User: Which surface of the target does my 64-residue minibinder cover? The target is a Bacillaceae bifunctional adenosylcobinamide kinase/adenosylcobinamide-phosphate guanylyltransferase.

Target: MHVVTGGAYNGKTAWIKNHYMLESRVHQWISAHDGGSYLLEQHISDFIDLIVLSDVEQWVWQWVQRGETDRQYGQDVLQRWLDWEKAEPNRVVIVIGADISKGIVPMEKADRQWRDLTGWFYQDLVEASERFDLIWYGVSKRLK

Starting design: GREKKKKAKKAMKEFQQAQLKFYKNIKKAEKNGNNKDVRKARKKFKKYRRQFLKRMRRIAKAAA

Predicted structure:
Amino acid sequence: MHVVTGGAYNGKTAWIKNHYMLESRVHQWISAHDGGSYLLEQHISDFIDLIVLSDVEQWVWQWVQRGETDRQYGQDVLQRWLDWEKAEPNRVVIVIGADISKGIVPMEKADRQWRDLTGWFYQDLVEASERFDLIWYGVSKRLK
Amino acid sequence: GREKKKKAKKAMKEFQQAQLKFYKNIKKAEKNGNNKDVRKARKKFKKYRRQFLKRMRRIAKAAA
Repeated sequence: MHVVTGGAYNGKTAWIKNHYMLESRVHQWISAHDGGSYLLEQHISDFIDLIVLSDVEQWVWQWVQRGETDRQYGQDVLQRWLDWEKAEPNRVVIVIGADISKGIVPMEKADRQWRDLTGWFYQDLVEASERFDLIWYGVSKRLK
Repeated sequence: GREKKKKAKKAMKEFQQAQLKFYKNIKKAEKNGNNKDVRKARKKFKKYRRQFLKRMRRIAKAAA
């Protein structure tokens, strides 16, 4: 699993597309927006072998909105993706998420739960990853 | 360039919508205990997945 983080405007998407040459490869890209989070919680066996999962912080937001506020929920989701990736040698899961720095959110309690759970989910992602890159101003730094 | 990127984005959007519909249909069929509908939905989705892979292979070849 390859985890990529950075600020919202630091070029994570462009870096991944270039690093993997995605324009010339068969792949799938699932954003957590527009119903993507529903797919990520389903039976995983029928996805494309090279897959990008983007907007990870939005997944966690949707978990919070459904009352899934236990860290274990995210760990179980992560474990299913790790198991899927390891089941076949050609499978590559790339996870992209923005750092949650600042924002205006109307629900104080939900915002606090979201930020805590997203932070813990990133810790769990990085710990489980084979590779971790931070994208800063379009420049990658490999940290793992 | 721009036309190829539009074709890839359209193909991925259509495939994602097919996946969403497939999982919703599977859940509905399972709730109703209808194993025939589960098998039918899986067969239909395998066809969409093959079509998607074929489209993406063509787009990827044109980029190389």

Model: It covers a strand around target Gln28 and Trp29, the helical Tyr38 and Leu39, and loops around Val26 and Ile48. The binder's first helix meets the strand and helix, while its second lies along the loops. All structures and outcomes here come from computational prediction, not measurement.

User: Could L20A weaken the interaction with the target?

Model: Yes, it is predicted to weaken it greatly. Binder Leu20, in the first helix, rests against target Gly35, Tyr38 and Leu39, and the mutant has no reliable placement. The starting interface may depend on that nonpolar bulk.

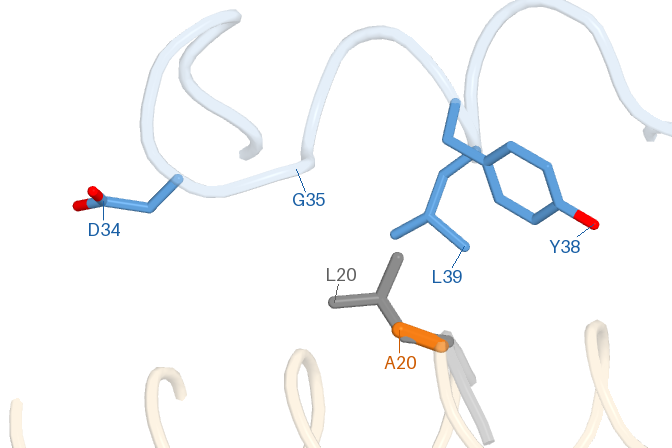
L20A overlaid on the earlier pose near target Gly35, Tyr38 and Leu39, with the old side chain gray, the new orange and target residues blue. In every panel, a dashed line is a polar contact in that particular model; the text goes by what most predictions agree on, which may be fewer bonds.

User: If F45L, R49V and I59Y were the only differences from the running best, would binding remain the same?

Model: No, predicted binding falls sharply. Along the second helix, Phe45 touches target Asp46, Arg49 hydrogen-bonds to the backbone of target Asp46 and Phe47, and Ile59 grazes target Glu23. Valine cannot replace those bonds, but the pose is uncertain and no edit is isolated.

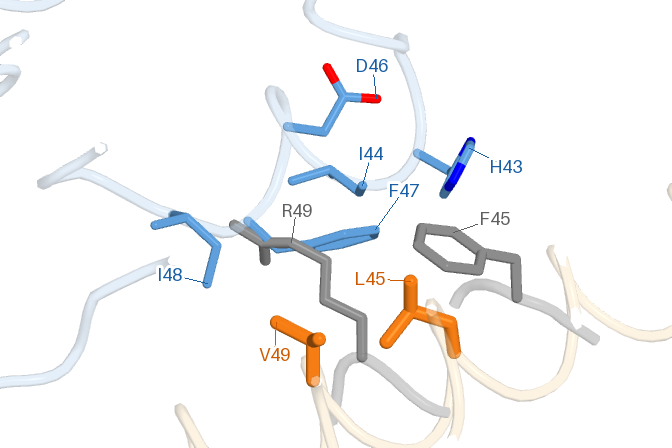
R49V and F45L near target Asp46, Phe47 and Ile48.

User: Is the mutant with only R49Y a tighter or a looser binder than the running best?

Model: Much looser in the prediction, with no dependable pose. Tyrosine probably cannot reproduce the way flexible, positive Arg49 engages the loop around the target's acidic Asp46.

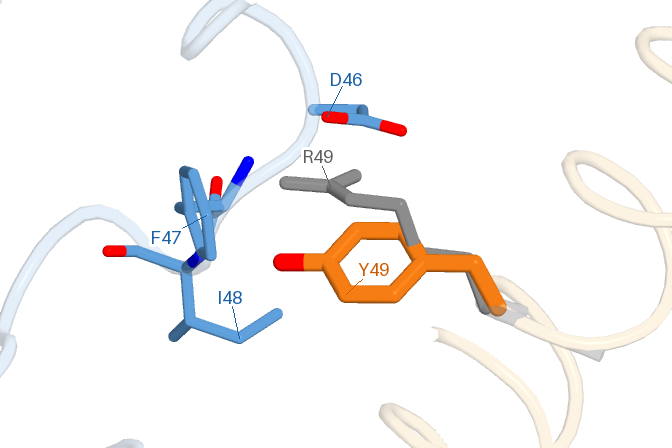
R49Y overlaid on the earlier pose beside target Asp46, Phe47 and Ile48.

User: Is the effect of M12P with L53M on affinity positive, negative, or null?

Model: Negative, as modelled. Binder Met12 lies against target His27 and Trp29, and binder Leu53 against target Ile48; the mutant's contacts are unresolved. Proline may disrupt the first helix, though L53M could also contribute.

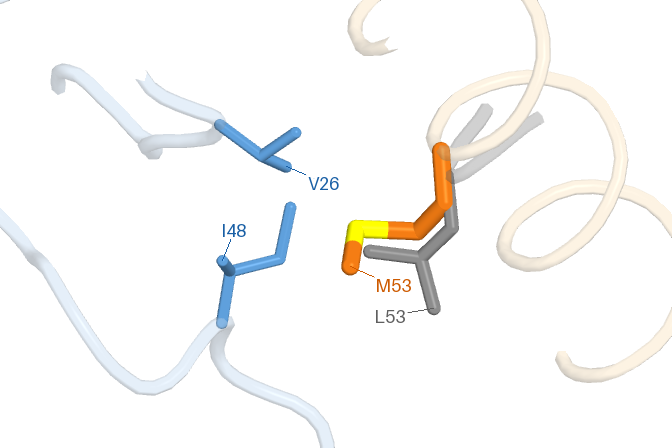
L53M near target Val26 and Ile48.

User: Could Q19W with K27T weaken the interaction?

Model: Yes, weakening is expected. Binder Gln19 hydrogen-bonds to target Gln28, whereas tryptophan only presses against target Gln28, Ile30 and Phe47. Threonine loses lysine's faint touch on target Gln42. The binder shifts, perhaps to fit the large ring, gaining contacts elsewhere but losing others, including its Arg49 bond to target Asp46.

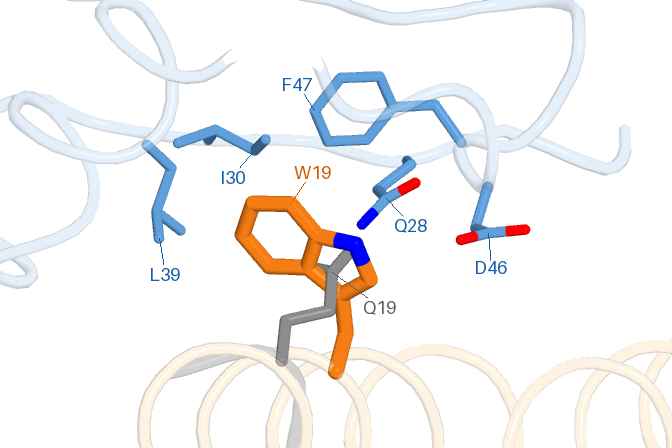
Q19W among target Gln28, Ile30 and Phe47.

User: With Q16N as the only difference, would binding remain the same?

Model: No, it is predicted to increase. Binder Gln16 leans on target Leu39, while the shorter asparagine hydrogen-bonds to target Gln28 and the Trp29 backbone. Its amide seems better positioned for the strand. This mutant becomes the running best.

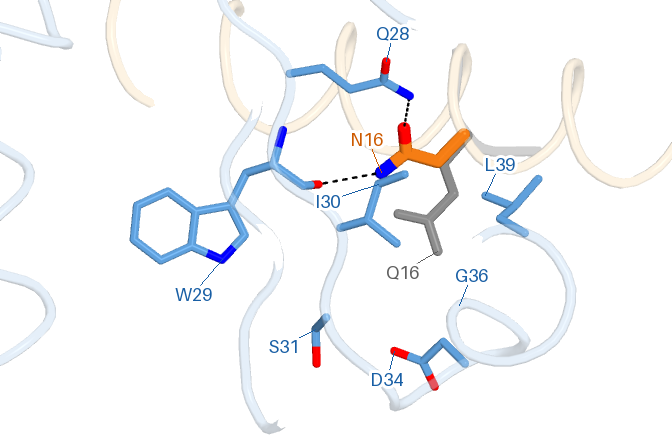
Q16N beside target Gln28, Trp29 and Leu39.

User: Relative to that running best, is the K27W mutant tighter or looser?

Model: Looser, by prediction. Binder Lys27 only skims target Tyr38 and Gln42. Tryptophan settles on that tyrosine, but binder Leu20 loses contact with it, and second-helix contacts with target Ser24 and Val26 are lost or rearranged. The ring may compete with existing packing.

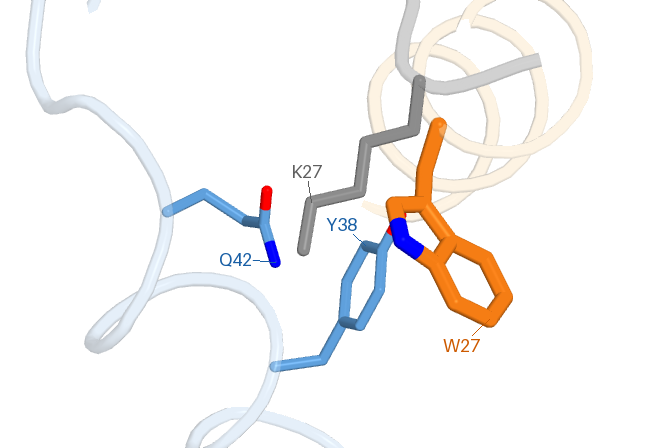
K27W near target Tyr38 and Gln42.

User: Is the effect of F15R with L20R positive, negative, or null?

Model: Strongly negative for computed affinity. Binder Phe15 covers target Gln28 and Ile48, and binder Leu20 covers target Tyr38 and Leu39. The mutant cannot be placed reliably, plausibly because charges suit these largely nonpolar patches poorly. Either edit could be responsible.

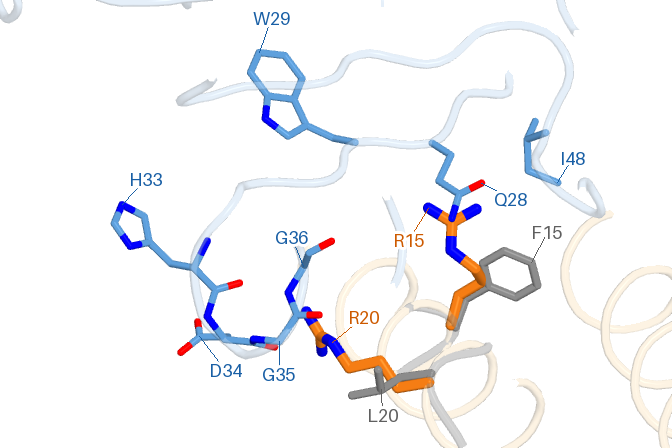
F15R and L20R overlaid on the earlier pose near target Gln28, Gly35 and Ile48.

User: Could K24A with F45Y weaken the interaction?

Model: Yes, the prediction is weaker binding. Binder Lys24 lies against target Tyr38, and alanine gives that up, while either ring at binder position 45 touches target Asp46. The lost packing is a possible cause, but the added hydroxyl is not ruled out.

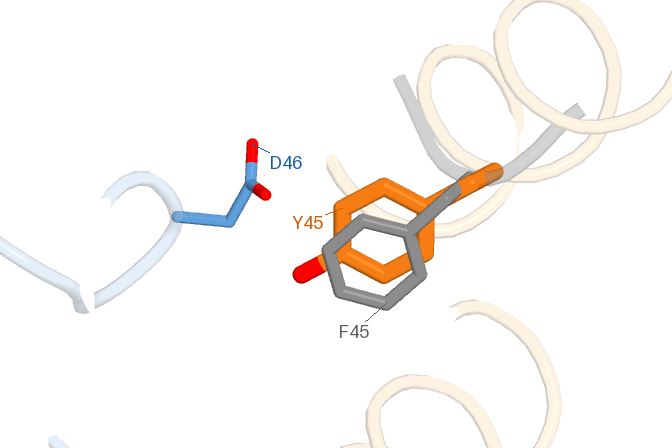
F45Y beside target Asp46.

User: If only K5E and A8Q were added, would binding stay the same?

Model: No, modelled binding increases. Binder position 5 trades a salt bridge with target Glu23 for one with target Lys17. Binder Ala8 has no lasting contact, whereas glutamine reaches the backbone of target Leu22 and Glu23 with hydrogen bonds. Either edit may help, and both join the running best.

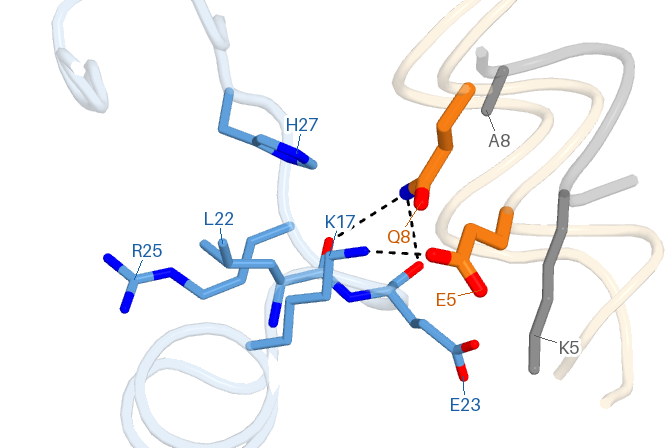
A8Q and K5E near target Lys17, Leu22 and Glu23.

User: Is the Y23R mutant a tighter or a looser binder?

Model: Neither; predicted affinity roughly matches the running best. Like binder Tyr23, arginine touches target Leu39 and Gln42, and its additions include a bond to the Leu39 backbone and a salt bridge with target Asp46. The cost of stripping water from those charges may offset the gain. Tyrosine stays.

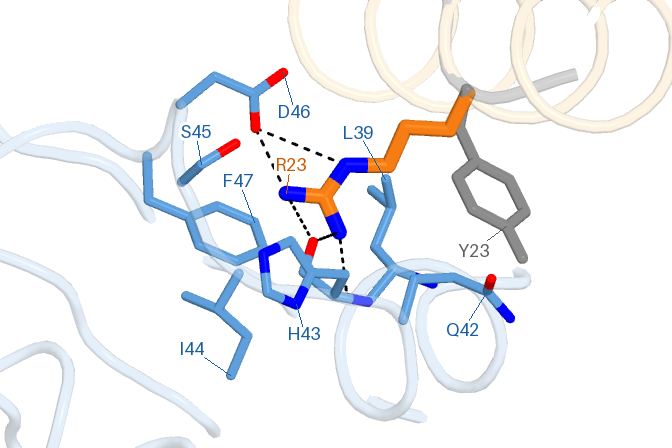
Y23R among target Leu39, Gln42, Asp46 and Phe47.

User: Is the combined effect of M12S, L20A and R49K positive, negative, or null?

Model: Positive for expected affinity, so all three carry forward. Serine exchanges methionine's broad packing for a hydrogen bond to the target's Trp29 backbone, still touching that residue. Binder Ala20 keeps target Leu39 but not Tyr38, and binder Lys49 keeps target Ile48 but loses arginine's backbone bonds. Binder Gln8 also gains target His27.

L20A, so damaging in the starting design, is tolerated here, perhaps because added hydrogen bonds now anchor the first helix. No single edit can take the credit.

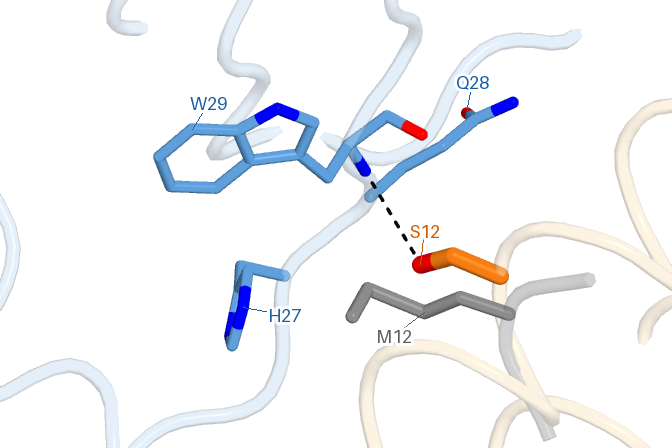
M12S beside target His27, Gln28 and Trp29.

User: Could Q19M, F52Y and A60I together weaken the interaction?

Model: Unlikely; it is expected to stay similar. Methionine loses the bond to target Gln28 but reaches target Ile44 and Asp46. Tyrosine bonds to the target's His27 backbone, and isoleucine adds target Val26. With some first-helix packing lost elsewhere, the changes may cancel, and none is kept.

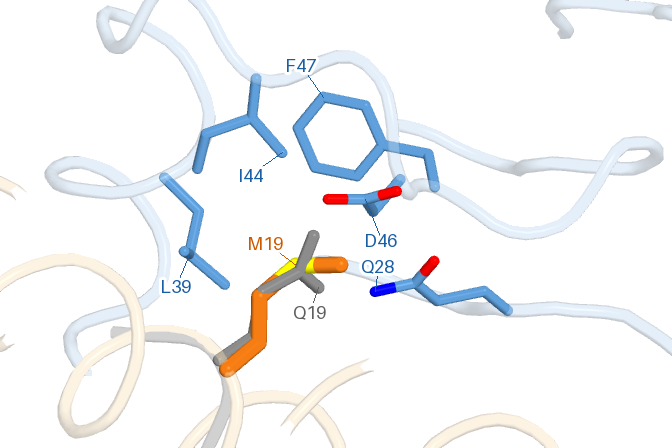
Q19M among target Gln28, Leu39, Ile44 and Phe47.

User: If F52Y and R57K were the only differences, would binding remain the same?

Model: Yes, about the same in the prediction. Tyrosine retains phenylalanine's contact with target Ile48 and again bonds to target His27, while lysine, like arginine, rests on target Val26. Binder Tyr23 loses target Phe47, possibly offsetting the new bond. The running best stands.

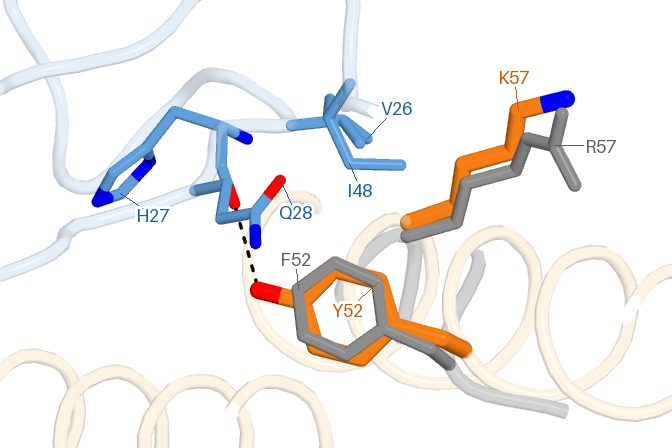
F52Y and R57K near target Val26, His27 and Ile48.

User: Does G1R give a tighter or a looser binder?

Model: Looser, as computed. The backbone of the binder's terminal Gly1 hydrogen-bonds to target Glu23, whereas arginine hardly meets it despite the opposite charge. Glycine's flexibility may allow that bond.

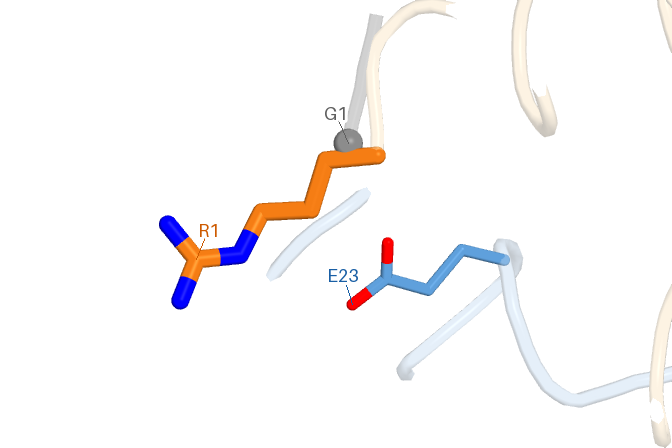
G1R near target Glu23.

User: Is the effect of L53I on affinity positive, negative, or null?

Model: Essentially null, as predicted. Isoleucine keeps leucine's contact with target Ile48 and adds target Val26, but binder Phe15, Tyr23 and Ala60 each lose some packing. It looks like an even trade, and leucine stays.

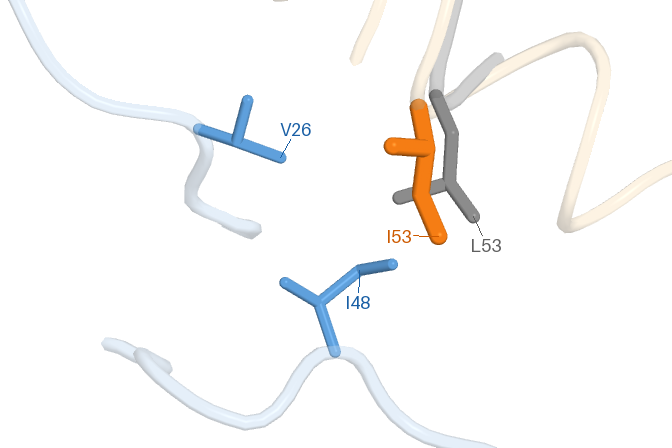
L53I beside target Val26 and Ile48.

User: Which design is best overall?

Model: The mutant carrying K5E, A8Q, M12S, Q16N, L20A and R49K. It is predicted to bind far better than the start, with a confidently modelled interface.

Final design: GREKEKKQKKASKEFNQAQAKFYKNIKKAEKNGNNKDVRKARKKFKKYKRQFLKRMRRIAKAAA

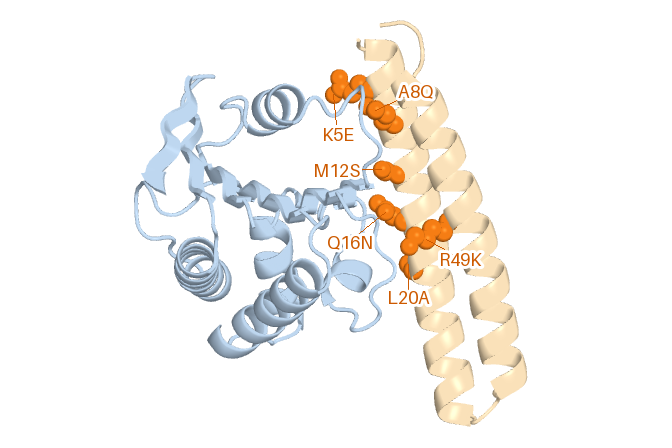
The final complex, with the target pale blue, the binder pale orange and side chains that differ from the start as orange spheres.

User: What does this target want from a binder?

Model: The predictions favor polar first-helix side chains that reach the target's backbone: Gln8 for target Leu22 and Glu23, and compact Ser12 and Asn16 for target Trp29. Only Asn16 is shown to help alone. Binder Glu5 is less certain, since it ends up near the like charge of target Glu23, without its earlier salt bridge.

Packing supplies much of the rest: binder Phe15, Phe52 and Leu53 around target Ile48, binder Met56 on target Val26, and binder Tyr23 and Lys24 by target Tyr38. Binder position 49 appears to prefer a long, positive side chain, while position 23 also accepts arginine, 52 tyrosine and 53 isoleucine.

The predictions disfavor tryptophan at binder position 27, tyrosine at 49, arginine at 1, and trimming Leu20 without support elsewhere. Combined edits also caution against proline at 12, tryptophan at 19 and arginines at 15 and 20. An added contact often brings no predicted gain when existing packing is lost.